A glutamate standing beside a run of small alanines is the most distinctive feature of this site. It offers a negative charge next to a nearly flat, greasy surface, so a binder has to satisfy both. The target is a thioredoxin-dependent peroxiredoxin, possibly one domain of it, and the binder is an antibody Fv made of VH and VL. Every structure and every effect on binding described here was computed, not measured; they are plausible expectations that no experiment has confirmed.

Target sequence: MRMLETGAQAPDFTLSDQDGNDVSLTALTGAGKTVVVYFYPKADTPGCTTQACSVRDHAEEYAAANAVVLGVSPDPVAKVKKFHAKHDMNFTLLADEDHAVSEQFGVWAEKSMYGKTYMGNLRATFIIAPTGEITHVFPKVSPKTHDDVVLTALGGTALDG

Starting design, VH then VL: VH: QVQLVQSGAEVKKPGASVKLSCKASGFNLNFAIISWVRQAPGQGLEWMGEINPLRGIINYAQKFQGRVTITADTSTSTAYMELSSLRSEDTAVYYCARVKITYLRVSRGILSRSFGSWGQGTLVTVSS VL: DIQMTQSPSSLSASVGDKVTITCHASQGISKALAWYQQKPGKAPKPLIYAASKLQSGVPSRFSGGGSGADYTLTISSLQPEDFATYYCQQALSLPLTFGQGTKVEIK

Residues are numbered sequentially along each chain. The glutamate is target E60, on a helix that runs on through E61, A63, A64 and A65. Strand residues A67 and V68 follow it, and L28, A31 and K33 lie nearby. In the starting model VH supplied the listed contacts: R98 and K100 faced E60, while F31, L54 and I101 covered the greasy ground. Each mutant below was built on the working design, which at first was the starting design.

**Y103M in VH**

Y103 sat in CDR-H3, where its side chain hydrogen-bonded to the backbone of target A67 and its ring rested against V68. The replacement was methionine. Introduced into this binder, Y103M was a predicted setback for binding, and a large one. The model no longer placed the mutant with confidence, so its new contacts could not be read. Methionine is greasy but has no hydroxyl, and losing that hydrogen bond was a likely part of the cost. The working design stayed as it was.

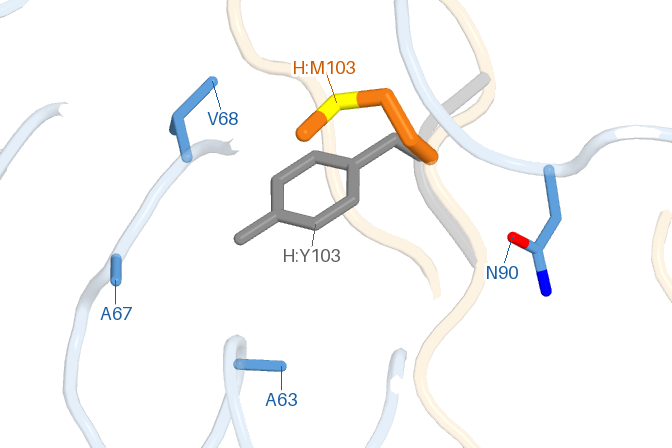
VH Y103M near target A63, A67, V68 and N90, with the old side chain in gray, the new one in orange and the target in blue. Throughout, dashed lines are the polar contacts of just the one model drawn; only those that persist from model to model count as bonds in the text.

**S107A in VH**

S107, also in CDR-H3, only grazed target N21, D22 and V23. Alanine removed its hydroxyl and changed little else. Basically, S107A was modelled to push binding sharply downward. No reliable placement of the mutant at the site remained. The old contacts were too slight to explain so large a drop; a role for the hydroxyl in holding the loop is possible, but the model did not show one. The replacement was dropped.

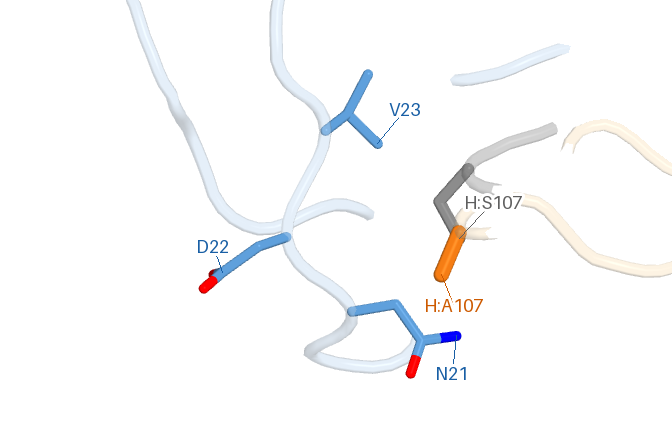
VH S107A beside target N21, D22 and V23.

**F27Y and R98D in VH**

Two replacements were made together. F27, at the start of CDR-H1, had no lasting contact with the target, and tyrosine added a hydroxyl to its ring. R98, in CDR-H3, lay along target E60 and formed a salt bridge with it; aspartate reversed that charge. Tried F27Y with R98D; binding to the target dropped, per model, by a wide margin. Neither new side chain had a dependable position. Aspartate facing glutamate should repel, which probably hurt, but the pair was never separated. The working design did not change.

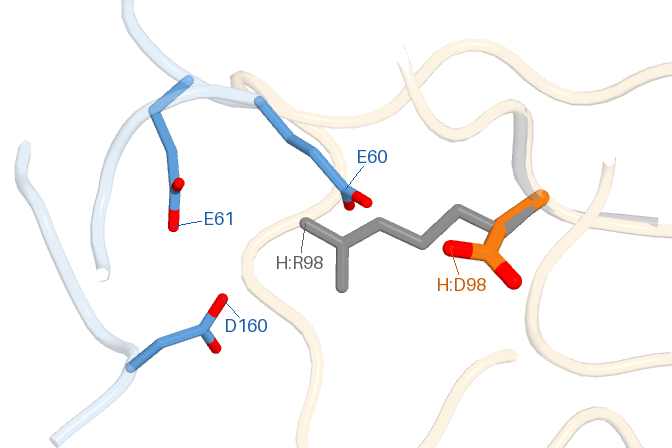
VH R98D near target E60, E61 and D160.

**I101R in VH**

I101 sat in the middle of CDR-H3 with its side chain against target A63. Arginine made it longer and charged. Introduced into this binder, I101R was a large setback for binding by prediction. The model lost its confident placement and gave no usable contact for the arginine. A likely reason is that a long, charged chain was a poor substitute for a compact greasy one against alanine. Isoleucine was kept.

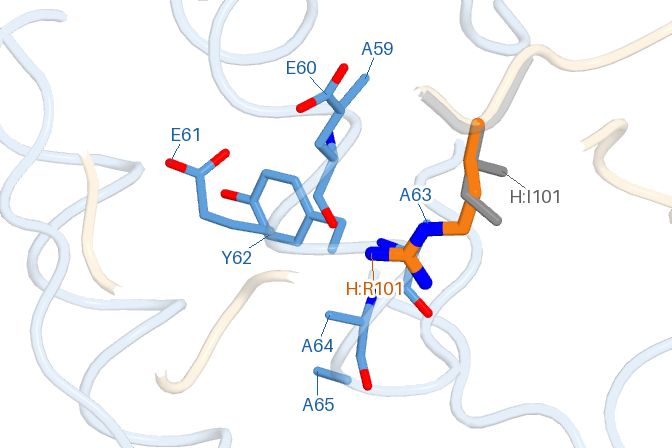
VH I101R over the target helix, with E60, A63 and A64 among the residues drawn.

**I33S in VH**

I33, in CDR-H1, made only light contact with target A64. Serine was smaller and polar. Basically, I33S pushed predicted binding a long way downward. The mutant could not be positioned reliably, so nothing can be said of contacts made by the serine. Losing greasy bulk next to an alanine may have contributed, though the original contact was slim for so large an effect. The working design carried on with I33.

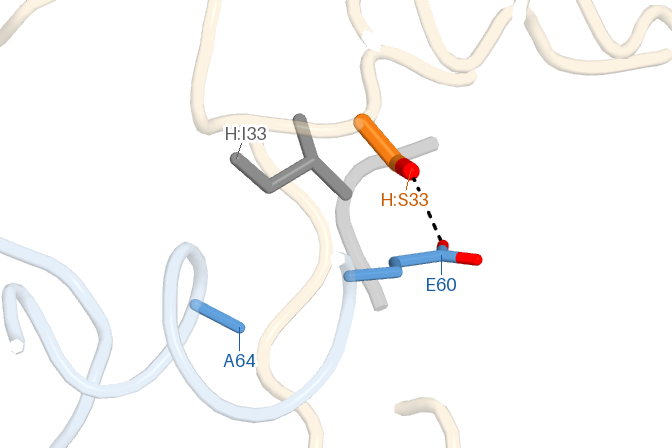
VH I33S near target E60 and A64.

**S107Y in VH**

This mutant returned to S107, the CDR-H3 residue that brushed target N21, D22 and V23. Tyrosine kept a hydroxyl but put it at the end of a large ring. Tried S107Y; binding to the target dropped heavily, per model. Again the binder had no trustworthy placement. Crowding by the ring is one possible reason, but alanine, which is smaller than serine, had also been predicted to do far worse, so size alone does not account for this position. Serine remained.

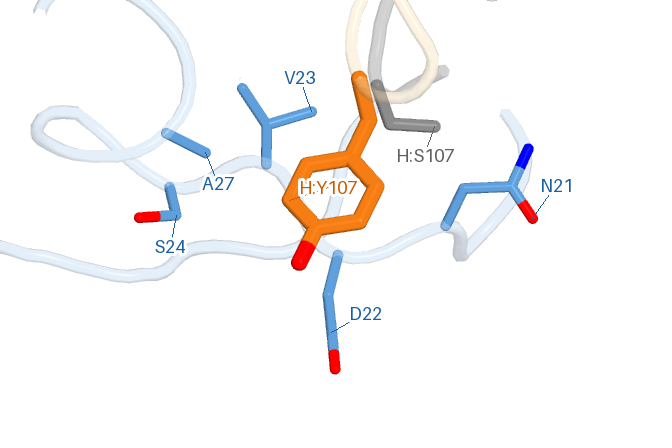
VH S107Y near target N21, D22, V23, S24 and A27.

**F27N in VH**

F27 had no steady contact with the target from its place at the start of CDR-H1. Asparagine exchanged its aromatic ring for a short polar side chain. Introduced into this binder, F27N was expected to be a severe setback for binding. The model could not settle on a pose. With no target contact to lose, the effect was probably indirect, perhaps because the ring helped CDR-H1 keep its shape. The replacement was not carried forward.

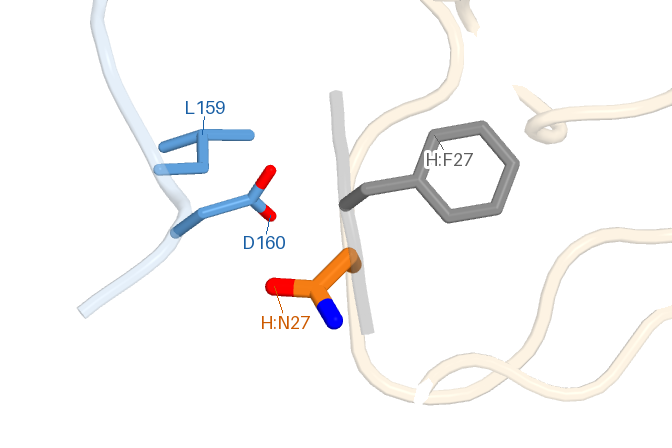
VH F27N near target L159 and D160.

**K100R and V106Y in VH**

Both replacements fell in CDR-H3. K100 lay against target E60, and arginine preserved its positive charge. V106 nestled against V68 and T92, and tyrosine made it much larger, with a polar tip. Basically, the combination was predicted to push binding far downward. Neither new residue was placed with confidence. The bulk of tyrosine in a spot that had held valine is a reasonable suspect, but the model did not isolate it from K100R. The working design was left alone.

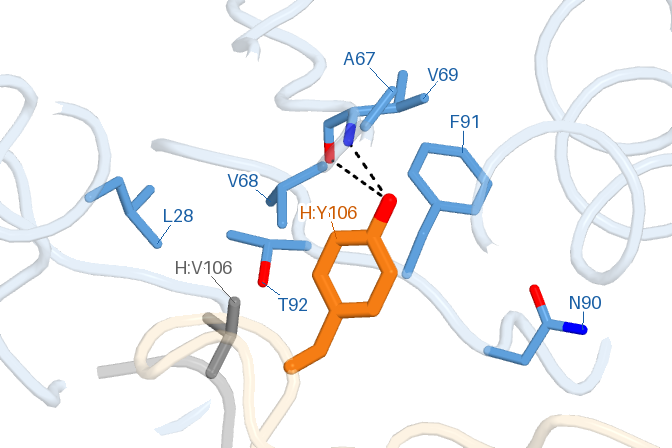
VH V106Y near target V68 and T92, with L28 and A67 also drawn.

**K100R and I101V in VH**

K100R appeared again, this time with the neighboring I101V. K100 touched target E60 and I101 covered A63; both replacements were conservative, one keeping the charge and the other trimming a greasy side chain. Tried the two together; binding to the target fell a long way, per model. Here the new contacts could be read: V101 still covered A63, while R100 had only a faint contact with E60. That weaker contact may have mattered, but it hardly explains the size of the loss, and the two changes cannot be told apart. Neither was kept.

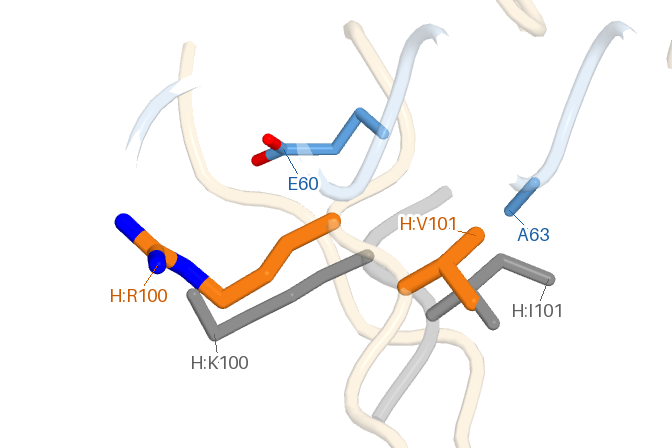
VH K100R and I101V near target E60 and A63.

**R55W in VH**

R55, in CDR-H2, lay against target N66, a polar loop residue. Tryptophan replaced its flexible charged chain with a broad, rigid ring system. Introduced into this binder, R55W was a marked setback for binding, as modelled. The mutant had no dependable pose. Tryptophan was probably too bulky, or too greasy, for a place beside asparagine. Arginine stayed in the working design.

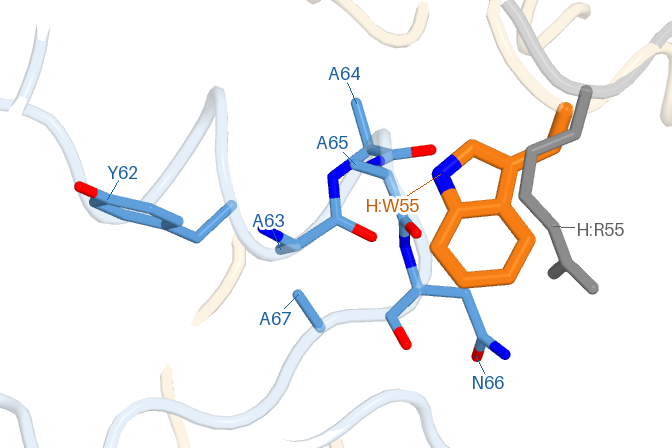
VH R55W near target N66, with A63, A64, A65 and A67 among its neighbors.

**F31R and S107R in VH**

F31, in CDR-H1, covered target E61, L151 and G156, while S107 in CDR-H3 skimmed N21, D22 and V23. Both became arginine. Basically, the double replacement was computed to push binding strongly downward. Neither arginine could be placed reliably. Positive charge might have been expected to suit E61, but arginine cannot replace the greasy aromatic surface that F31 offered L151, which may be why it failed to help. The share owed to each change is unknown. The working design was still the starting design.

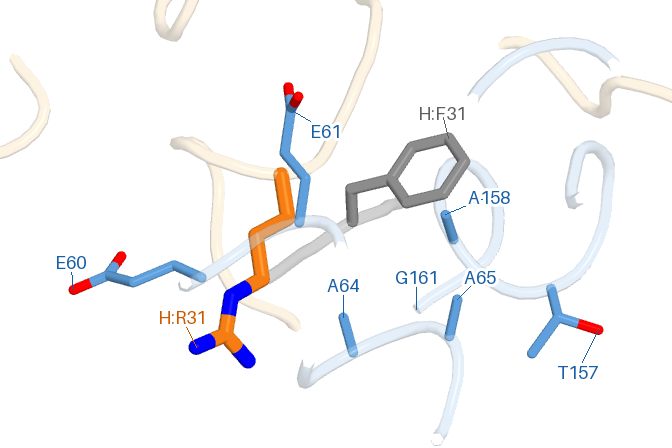
VH F31R near target E60, E61, A64 and A65, with T157, A158 and G161 also drawn.

**R105L and L111E in VH**

Two more CDR-H3 residues changed together. R105 had a glancing contact with target N21, and leucine removed its charge. L111 had a similarly slight contact with K33, and glutamate gave it a negative charge. Tried R105L with L111E; binding to the target rose clearly, per model. L105 now rested against N21, and E111 formed a salt bridge with K33. Opposite charges meeting at K33 offer a sensible reason, though the gain belongs to the pair. Both replacements entered the working design.

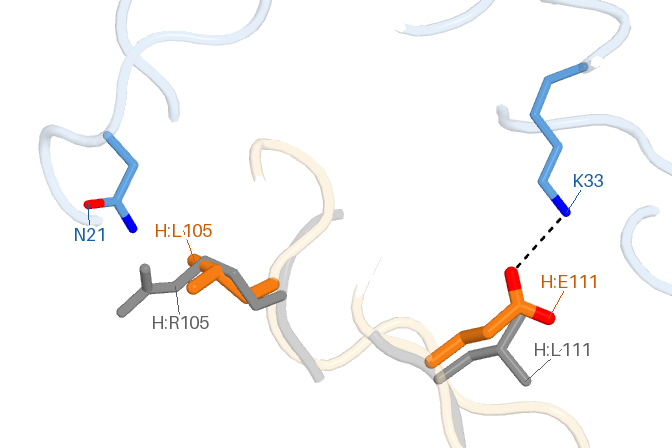
VH R105L and L111E near target N21 and K33.

**A32L in VH**

A32, in CDR-H1, had a marginal contact with target A64 in the updated working design. Leucine offered more greasy bulk. Introduced into this binder, A32L was a roughly neutral change for binding, by prediction. L32 itself made no lasting contact. Nearby, F27 gained contact with E61 while F31 lost its contact with A65, and that exchange may explain the flat result. The mutant was set aside, leaving A32 in place.

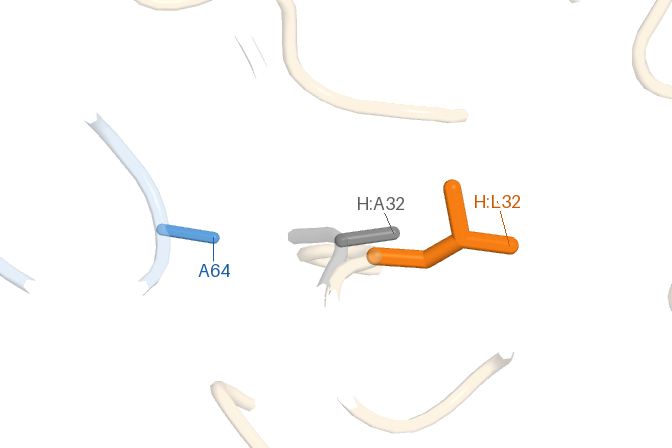
VH A32L near target A64.

**G109L in VH**

G109, in CDR-H3, had no steady contact with the target, as glycine has no side chain to offer. Leucine supplied one. Basically, G109L was predicted to push binding clearly upward. L109 settled against target L28 and A31. Greasy leucine meeting leucine and alanine is a natural match, and as the only replacement here it can be credited with the predicted gain. It joined R105L and L111E in the working design.

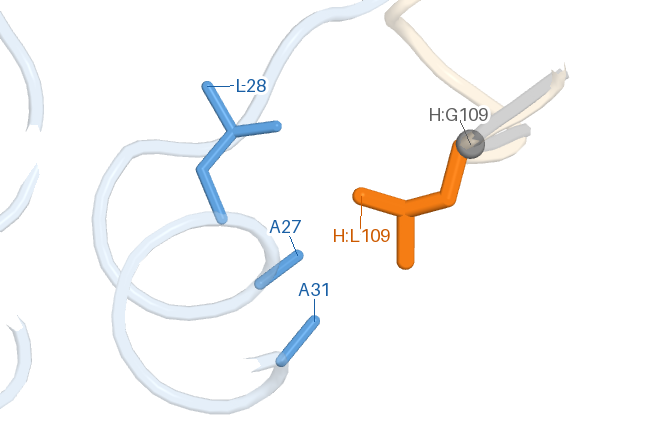
VH G109L near target A27, L28 and A31.

**The final design and what the site wants**

The best design of the series carried R105L, L111E and G109L in VH, and its predicted binding was far better than that of the starting design.

Final design, VH then VL: VH: QVQLVQSGAEVKKPGASVKLSCKASGFNLNFAIISWVRQAPGQGLEWMGEINPLRGIINYAQKFQGRVTITADTSTSTAYMELSSLRSEDTAVYYCARVKITYLLVSRLIESRSFGSWGQGTLVTVSS VL: DIQMTQSPSSLSASVGDKVTITCHASQGISKALAWYQQKPGKAPKPLIYAASKLQSGVPSRFSGGGSGADYTLTISSLQPEDFATYYCQQALSLPLTFGQGTKVEIK

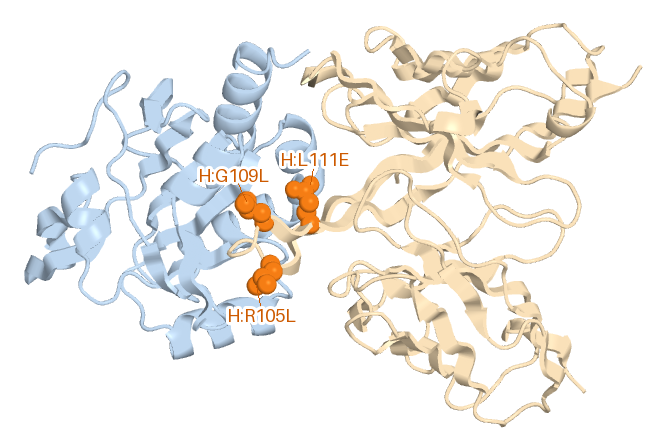
The whole final complex, with the target in pale blue, the binder in pale orange and the side chains that differ from the start as orange spheres.

The predictions favor a VH-led interface with three parts. At E60 they favor positive charge: in the final model R98 and K100 both formed salt bridges with it. Reversing the charge at 98 is best avoided, although R98D was only tried beside F27Y. Lysine is the safer choice at 100, since arginine did poorly in both pairs that included it.

Over the alanines, the site favors compact greasy side chains and one well-placed aromatic. I101 suited A63, I33 lay against A64, and F31 covered E61, A65, L151 and G155. Arginine at 101 and serine at 33 were predicted to cost a great deal; arginine at 31 also looked poor, but only alongside S107R. Y103 should keep its hydroxyl for the A67 backbone, and R55 suited N66 better than tryptophan did.

At the edge, leucine at 109 matched L28 and A31, and glutamate at 111 answered K33, with the caution that it arrived together with R105L. F27 and S107 are best left alone: every change tried there, alone or paired, was predicted to do far worse, for reasons the contacts do not fully show.